# Side-chain swaps in a minibinder for isochorismatase domain-containing protein 1

Target, eukaryotic isochorismatase domain-containing protein 1: MAHFRPGRLNAKSTLLMLCDVQTRFSEVVSFFPSVSFVANRMVRASTILDLPVIATEQNPLRLGATVPEVGLDELVTSGRASVYPKTKFSMMIPEVVRDLERMKPKSVVVFGLEAHVCVQQTVLDLLARGDVEVHVLTDGTSSQRTFDRQTAFERMKQAGAFLTTSESALFDMLENSADNPHFKPISNLCKQLPPDTGIPFQK

Starting binder: MSELPALSPEEIAEEFAALGVPLTAEEFADVYRRYFAPFPKELASVSREELLERIRTVAKRVAAELRRRR

Modelled complex:
């Protein structure tokens, strides 16, 4: 029997999944500055909210490492992030599956590249498991062509993913401005003016 | 003339040690299987400088992993 799932996020049970935000993509992906900005915002939020991070890099000898402005190296050094190279398009490689089975998050927040390839395949694999709710950060997810990105968002939403934005996801995890010591650091983080996402308004 | 990787697996292991991340044989086999073995064509074609940069990145990640296990 299907149950209503409102898609609320709780910091204590949320995993961040950072997909392939690599140097070679910075030259070709539409609205890449928004992707790298949101990835950095989420990396910084992970230290504030104590969120684990799993990142992947597609064929990094060819495509390069995660771009330095994301700030992933500091997270790896501190032990908050695990980073795995892959040849599979989906992030759901054996190492990631084992991490998920150990962590048992209620929710994952996915962002990165490319929306219609690695991100979409990851989201569909996660949803097929049925044991985790999947959120996609639309302001942190893109493709070389905006048409591919838009179609991928619709496909993932149709499959049961929650489409959201980085600010909305972070404030959902905060819940309350009055009794949360993380409110001020997160609020300050979200005051930085984001780059254009290129996501159109509905006519 | 056959195309050879810029560094042999043994030379890659030596680079980890030079970076302050010495690995046992078992640890290196696992690192190599995860970070290098899946990319044989790329290993054969990248320059020495490109491979050394990749090794530095992997060494940071492996050092963090080992700190959590040891």
């Amino acid at each position: 029997m299907a149950h209503f799932r409102p898609g609320r996020l709780n910091a204590k049970s949320t995993l961040l999944m950072l997909c392939d935000v690599q140097t070679r993509f910075s030259e070709v992906v539409s609205f890449f500055p928004s992707v790298s900005f949101v990835a950095n915002r989420m990396v910084r939020a992970s230290t504030i909210l104590d969120l684990p991070v799993i990142a992947t890099e597609q064929n990094p000898l060819r495509l390069g490492a995660t771009v330095p402005e994301v700030g992933l190296d500091e997270l790896v050094t501190s032990g908050r992030a695990s980073v795995y190279p892959k040849t599979k398009f989906s992030m759901m490689i054996p190492e990631v599956v084992r991490d998920l089975e150990r962590m048992k998050p209620k929710s994952v927040v996915v962002f990165g590249l490319e929306a219609h390839v690695c991100v979409q395949q990851t989201v569909l694999d996660l949803l097929a498991r049925g044991d985790v709710e999947v959120h996609v950060l639309t302001d942190g997810t893109s493709s070389q062509r905006t048409f591919d990105r838009q179609t991928a968002f619709e496909r993932m939403k149709q499959a049961g993913a929650f489409l959201t934005t980085s600010e909305s996801a972070l404030f959902d995890m905060l819940e309350n401005s009055a009794d949360n010591p993380h409110f001020k650091p997160i609020s300050n983080l979200c005051k930085q003016l984001p780059p254009d996402t290129g996501i159109p308004f509905q006519k | 003339m056959s195309e050879l990787p810029a560094l042999s697996p043994e030379e890659i292991a030596e680079e980890f040690a030079a970076l302050g991340v010495p690995l046992t044989a078992e640890e290196f086999a696992d690192v190599y299987r995860r970070y290098f073995a899946p990319f044989p064509k790329e290993l054969a074609s990248v320059s020495r400088e490109e491979l050394l940069e990749r090794i530095r990145t992997v060494a940071k990640r492996v050092a963090a992993e080992l700190r959590r296990r040891r």

All structures and outcomes here are predicted by a model rather than measured, so real binding may differ.

## E42Y

Does E42Y favour binding or disfavour it?

Result: Strongly disfavours it, the model predicts. In the starting binder, helix 3's Glu42 hydrogen-bonds to target Asn59, rests against Leu61 and forms a salt bridge with Arg62. Tyrosine leaves the binder without a reliable placement, perhaps because a bulky, neutral ring suits this polar spot poorly.

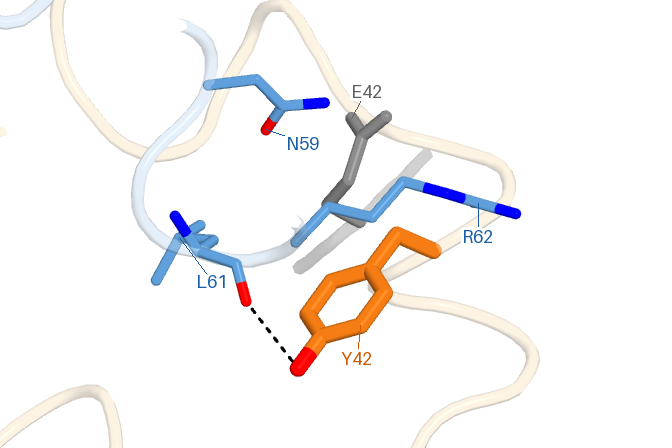
E42Y beside target Asn59, Leu61 and Arg62, with the old side chain gray, the new one orange and target residues blue. These views use one predicted model apiece and draw its polar contacts as dashes; the text counts only contacts that most of the models share.

## R34N/R61I

Does R34N/R61I disrupt the binder's association with the target?

Result: Yes, predicted association is badly disrupted. Binder Arg34, in helix 2, grazes target Pro85 and Glu95. Binder Arg61, in helix 4, pairs with target Glu57 and lies against Val76 and Val83. The candidate loses two positive charges and docks uncertainly, but neither swap can be singled out.

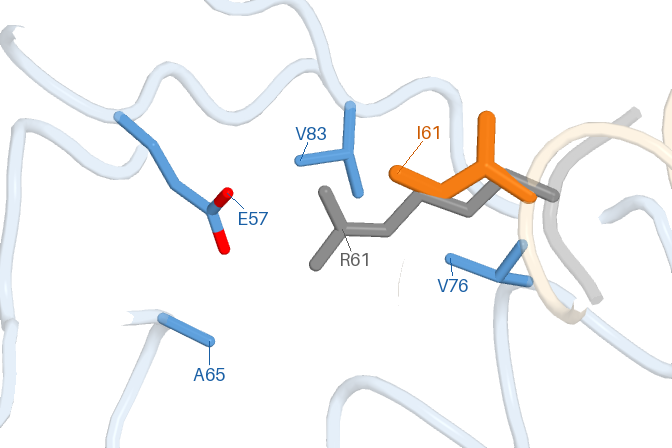
R61I with target Glu57, Ala65, Val76 and Val83.

## Y32W/R54Y

Is Y32W/R54Y harmful or helpful?

Result: Helpful, by prediction, and this becomes the working design. Binder position 32, in helix 2, makes no lasting target contact either way. In helix 4, Tyr54 gives up arginine's salt bridge to target Glu57 but still covers Pro60 and Leu61, a nonpolar surface that plausibly suits a ring. Binder Phe39 also reaches target Leu61, while binder Glu42 loses its bridge to Arg62. This candidate alone cannot divide the credit.

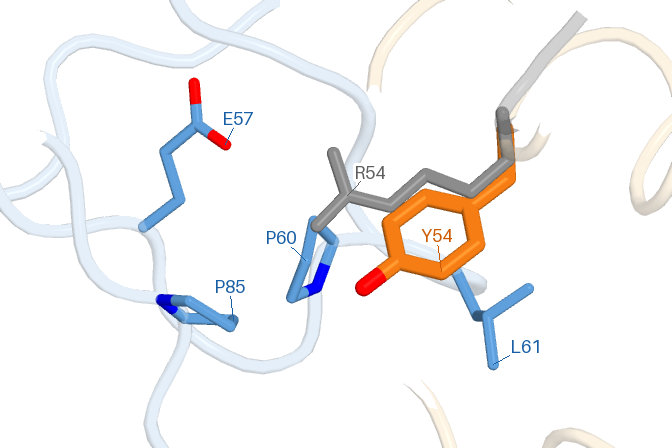
R54Y with target Glu57, Pro60, Leu61 and Pro85.

## V58Q

Does V58Q favour binding or disfavour it?

Result: Favours it in the model, so the swap is kept. Helix 4's Val58 has no steady partner, and the longer, polar glutamine only brushes target Glu57. The benefit may be indirect: binder Arg34 settles against target Glu95, Arg67 hydrogen-bonds to the target's Thr77 backbone, and Arg68 leaves target Val76 and Gly79 to hydrogen-bond with Ser82.

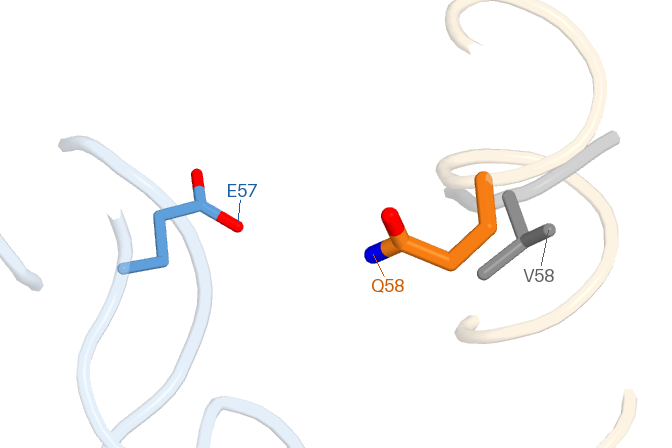
V58Q with target Glu57.

## K60Y/R61F

Does K60Y/R61F disrupt association?

Result: Yes, severely, according to the prediction. Binder Lys60 and Arg61, neighbours in helix 4, form salt bridges with target Asp73 and Glu57 respectively. With rings at both positions, no dependable binding arrangement emerges. Added bulk, lost charge or both could be responsible.

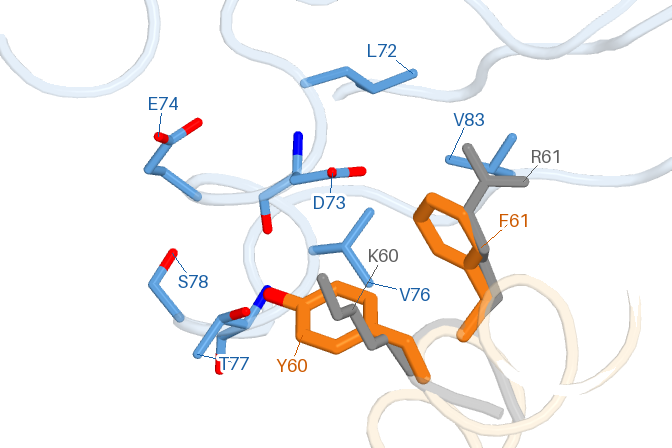
K60Y/R61F laid onto the earlier design's pose, with target Leu72, Asp73, Glu74, Val76, Thr77, Ser78 and Val83.

## Y54R

Is Y54R harmful or helpful?

Result: Very harmful, the model suggests. Restoring arginine removes the ring lying on target Pro60 and Leu61, and the docking becomes uncertain. Although the starting binder accommodates arginine here, this reversal suggests that Tyr54 contributed to the earlier paired gain.

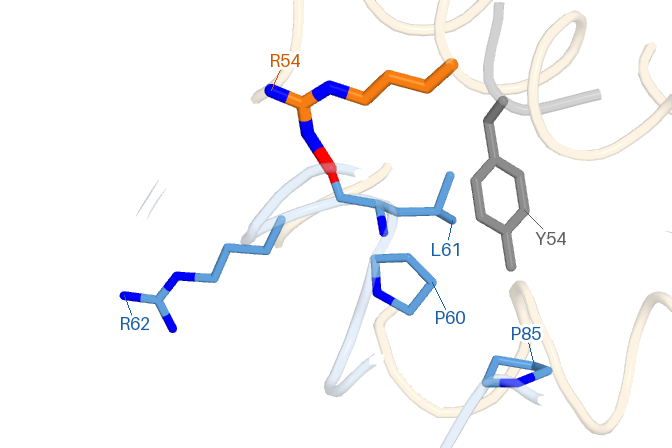
Y54R with target Pro60, Leu61, Arg62 and Pro85.

## R67Y

Does R67Y favour binding or disfavour it?

Result: It is predicted to disfavour it. Arg67, late in the binder's helix 4, hydrogen-bonds to the backbone of target Thr77, whereas tyrosine finds no stable contact. A flexible donor probably reaches that backbone more easily than a stiff ring.

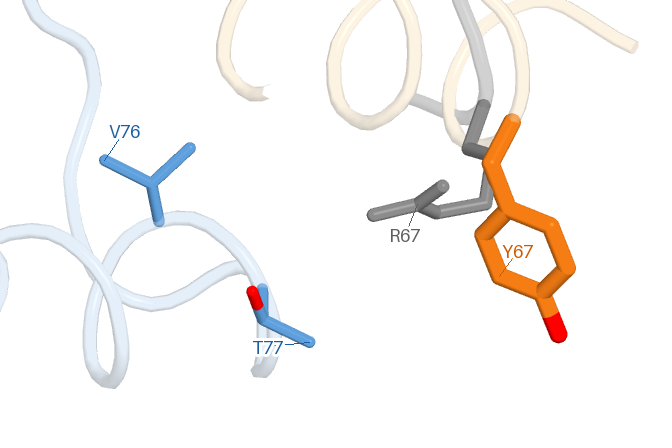
R67Y with target Val76 and Thr77.

## F39W

Does F39W disrupt association?

Result: No, modelled association is essentially unaffected, and the working design keeps phenylalanine. From a binder loop, either ring contacts target Asn59, Pro60, Leu61, Pro85, Lys86 and Thr87. Binder Arg61 gains a salt bridge to target Asp73, while Glu42 loses packing against target Asn59. The site seems to accept a larger aromatic without rewarding it.

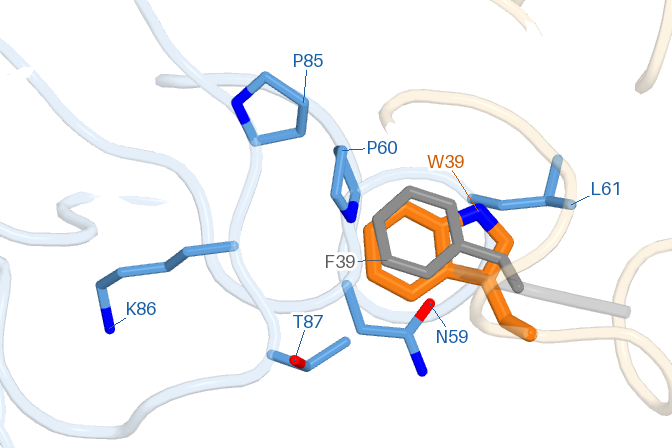
F39W with target Asn59, Pro60, Leu61, Pro85, Lys86 and Thr87.

## L43W

Is L43W harmful or helpful?

Result: Markedly harmful, as computed. Leucine and tryptophan at this position in the binder's helix 3 both just skim target Leu61, so the contacts do not explain the drop. The large ring might disturb the binder's own packing.

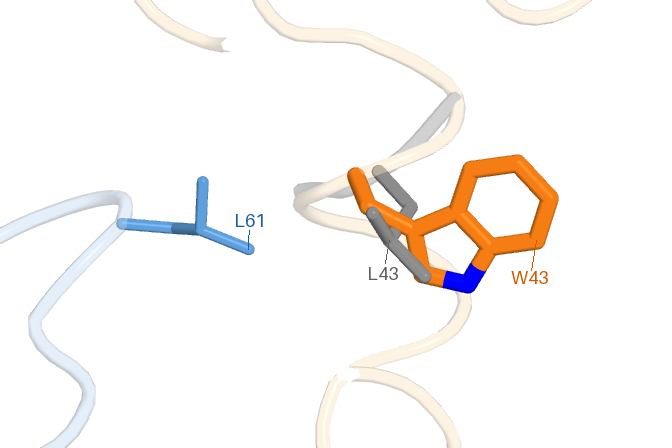
L43W with target Leu61.

## R34N/E42L

Does R34N/E42L favour binding or disfavour it?

Result: Predicted binding is heavily disfavoured. In this comparison, binder Arg34 starts with a salt bridge to target Glu95, and binder Glu42 with one to Arg62 and a hydrogen bond to Asn59. Neither replacement is charged, and the model cannot place the candidate confidently. This echoes E42Y, though R34N may share the blame.

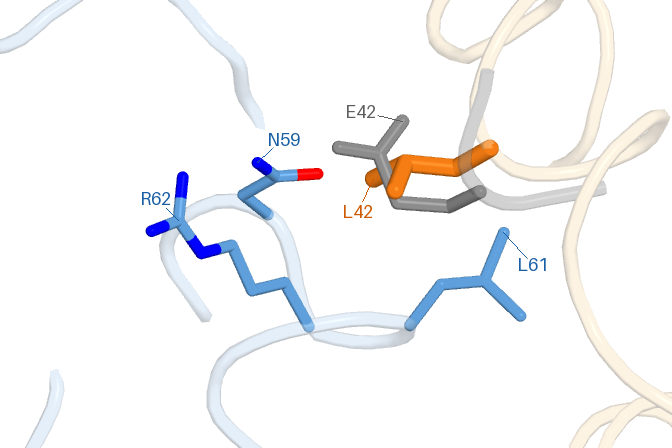
E42L with target Asn59, Leu61 and Arg62.

## E65K

Does E65K disrupt association?

Result: Yes, in the model it does. Helix 4's Glu65 lightly touches target Tyr84, while lysine holds no contact. Binder Arg68 loses its hydrogen bond to target Ser82, and Arg34 and Glu42 lose some packing, although Arg61 gains a bridge to target Asp73. Target Arg98 is nearby and may repel the new positive charge.

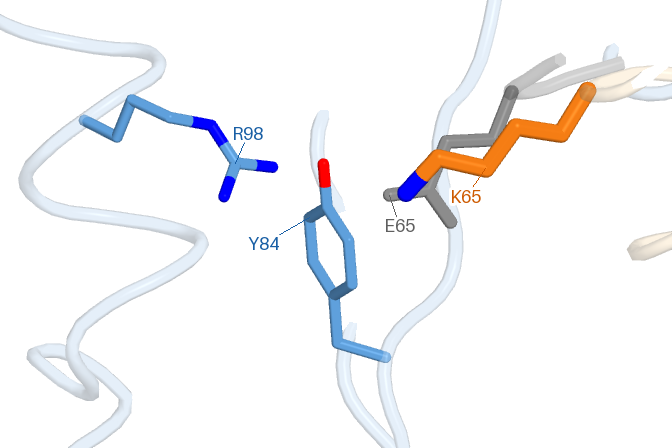
E65K with target Tyr84 and Arg98.

## Y54Q

Is Y54Q harmful or helpful?

Result: Highly harmful, by prediction. Glutamine still meets target Leu61, but exchanges tyrosine's packing on Pro60 for a hydrogen bond to its backbone. That bond apparently cannot replace a broad ring on this nonpolar patch.

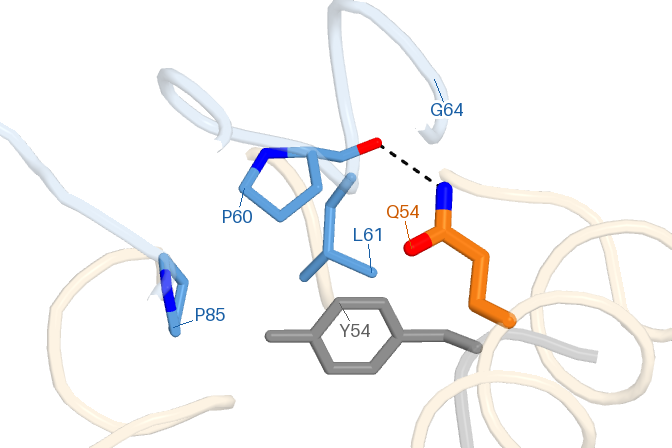
Y54Q with target Pro60, Leu61, Gly64 and Pro85.

## R61P/R69K

Does R61P/R69K favour binding or disfavour it?

Result: Neither, the model suggests, so the swaps are not kept. Binder Pro61 loses arginine's salt bridge to target Glu57 but sits against Val76 and Val83. Position 69, ending helix 4, stays without a steady contact. Binder Gln58 now hydrogen-bonds to target Glu57 and binder Thr57 meets target Ala65, which may compensate. The lost bridge therefore seems dispensable here.

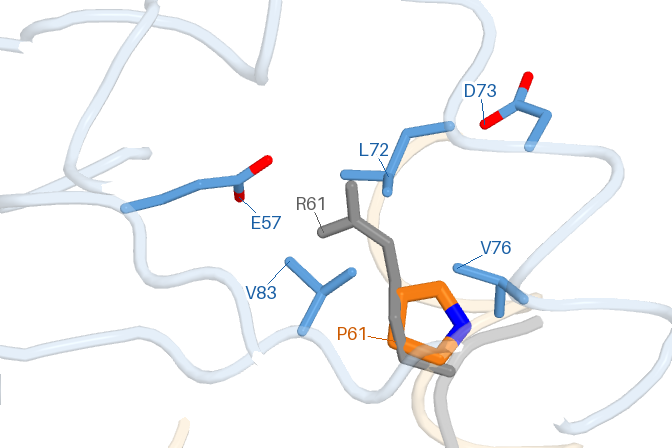
R61P with target Glu57, Leu72, Asp73, Val76 and Val83.

## Y54F/E65Q

Does Y54F/E65Q disrupt association?

Result: Yes, the predicted disruption is large. Binder Phe54 covers target Pro60 and Leu61 as tyrosine does, while Gln65 loses the faint contact with target Tyr84. These small contact changes do not account for the outcome. The missing hydroxyl, the missing negative charge or both may matter.

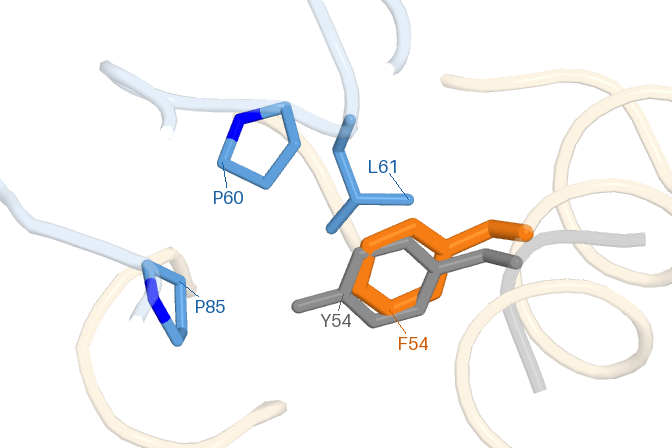
Y54F with target Pro60, Leu61 and Pro85.

## F39E/R68Q

Is F39E/R68Q harmful or helpful?

Result: Harmful, as modelled. Binder Glu39 retains only target Asn59 from phenylalanine's broad footprint, and binder Glu42 loses hold of that asparagine. New contacts, including binder Pro38 with target Thr87, do not make up the loss. Since Gln68 preserves helix 4's hydrogen bond to target Ser82, the missing ring is the likelier cause, though it is not tested alone.

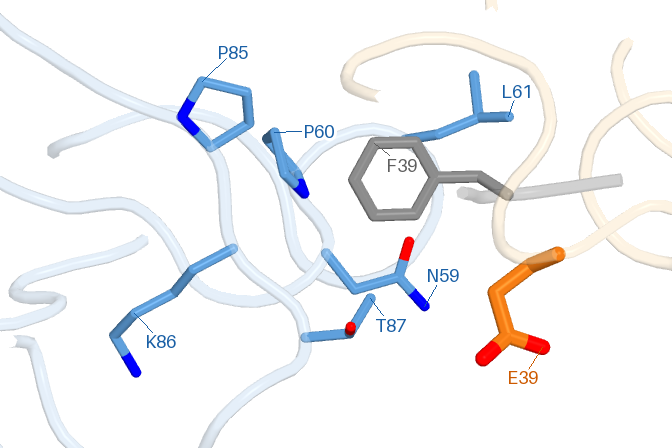
F39E with target Asn59, Pro60, Leu61, Pro85, Lys86 and Thr87.

## K60P

Does K60P favour binding or disfavour it?

Result: Favours it, by prediction, and the swap joins the working design. The binder gives up Lys60's salt bridge to target Asp73 for a glancing proline contact with Val76. Binder Ala64 also leaves target Val76, and Arg67 loses its bond to Thr77. These contacts do not explain the gain. Proline usually strains a helix, but might reshape helix 4 usefully here.

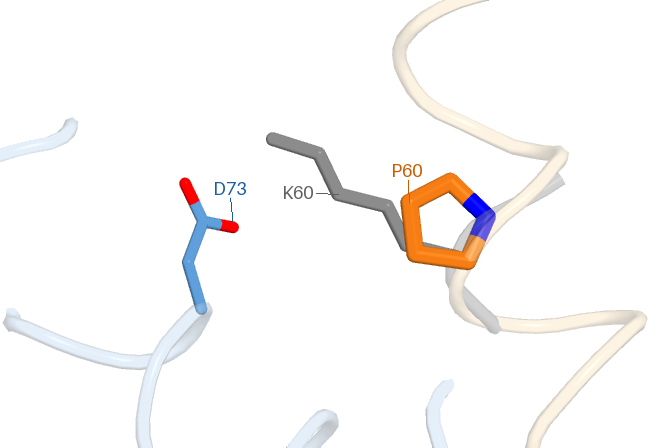
K60P with target Asp73.

## The final design

The best design carries Y32W/R54Y/V58Q/K60P. It has a confidently modelled interface and is predicted to bind far better than the starting binder.

Final binder: MSELPALSPEEIAEEFAALGVPLTAEEFADVWRRYFAPFPKELASVSREELLEYIRTQAPRVAAELRRRR

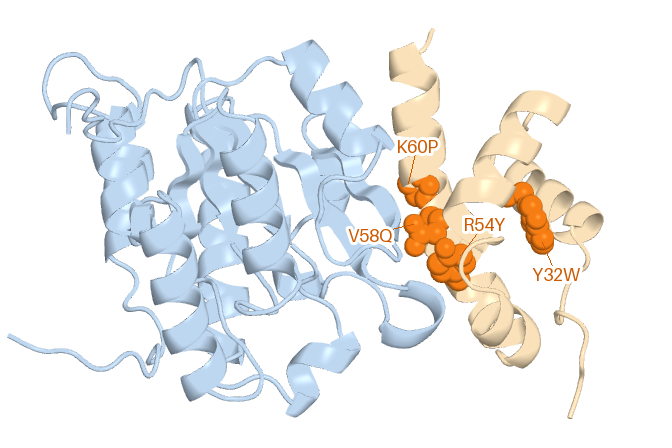
The final complex, with the target pale blue, the binder pale orange and side chains that differ from the start as orange spheres.

## What this target wants

The predictions favour aromatic cover for the target's Pro60, Leu61 and Pro85. Binder position 39 takes phenylalanine or tryptophan, and position 54 does best with tyrosine among the residues tried. Binder Tyr35, Leu43 and Val46 complete this nonpolar face.

Around it, they favour keeping binder Glu42 for target Asn59, and Glu65, which pairs with target Arg98 in the final model. Binder Arg34 pairs with target Glu95 and Arg61 with Glu57, though neither is shown to be essential. Glutamine at binder position 58 and proline at 60 help for less obvious reasons, and position 68 reaches target Ser82 with either arginine or glutamine.

The predictions argue against bulky rings at binder positions 42, 43 and 67, or at 60 and 61 together, as well as arginine or glutamine at 54 and lysine at 65. Binder Arg68 and Arg69 end up near target Arg102 and Arg98 respectively, so more positive charge there is unlikely to help.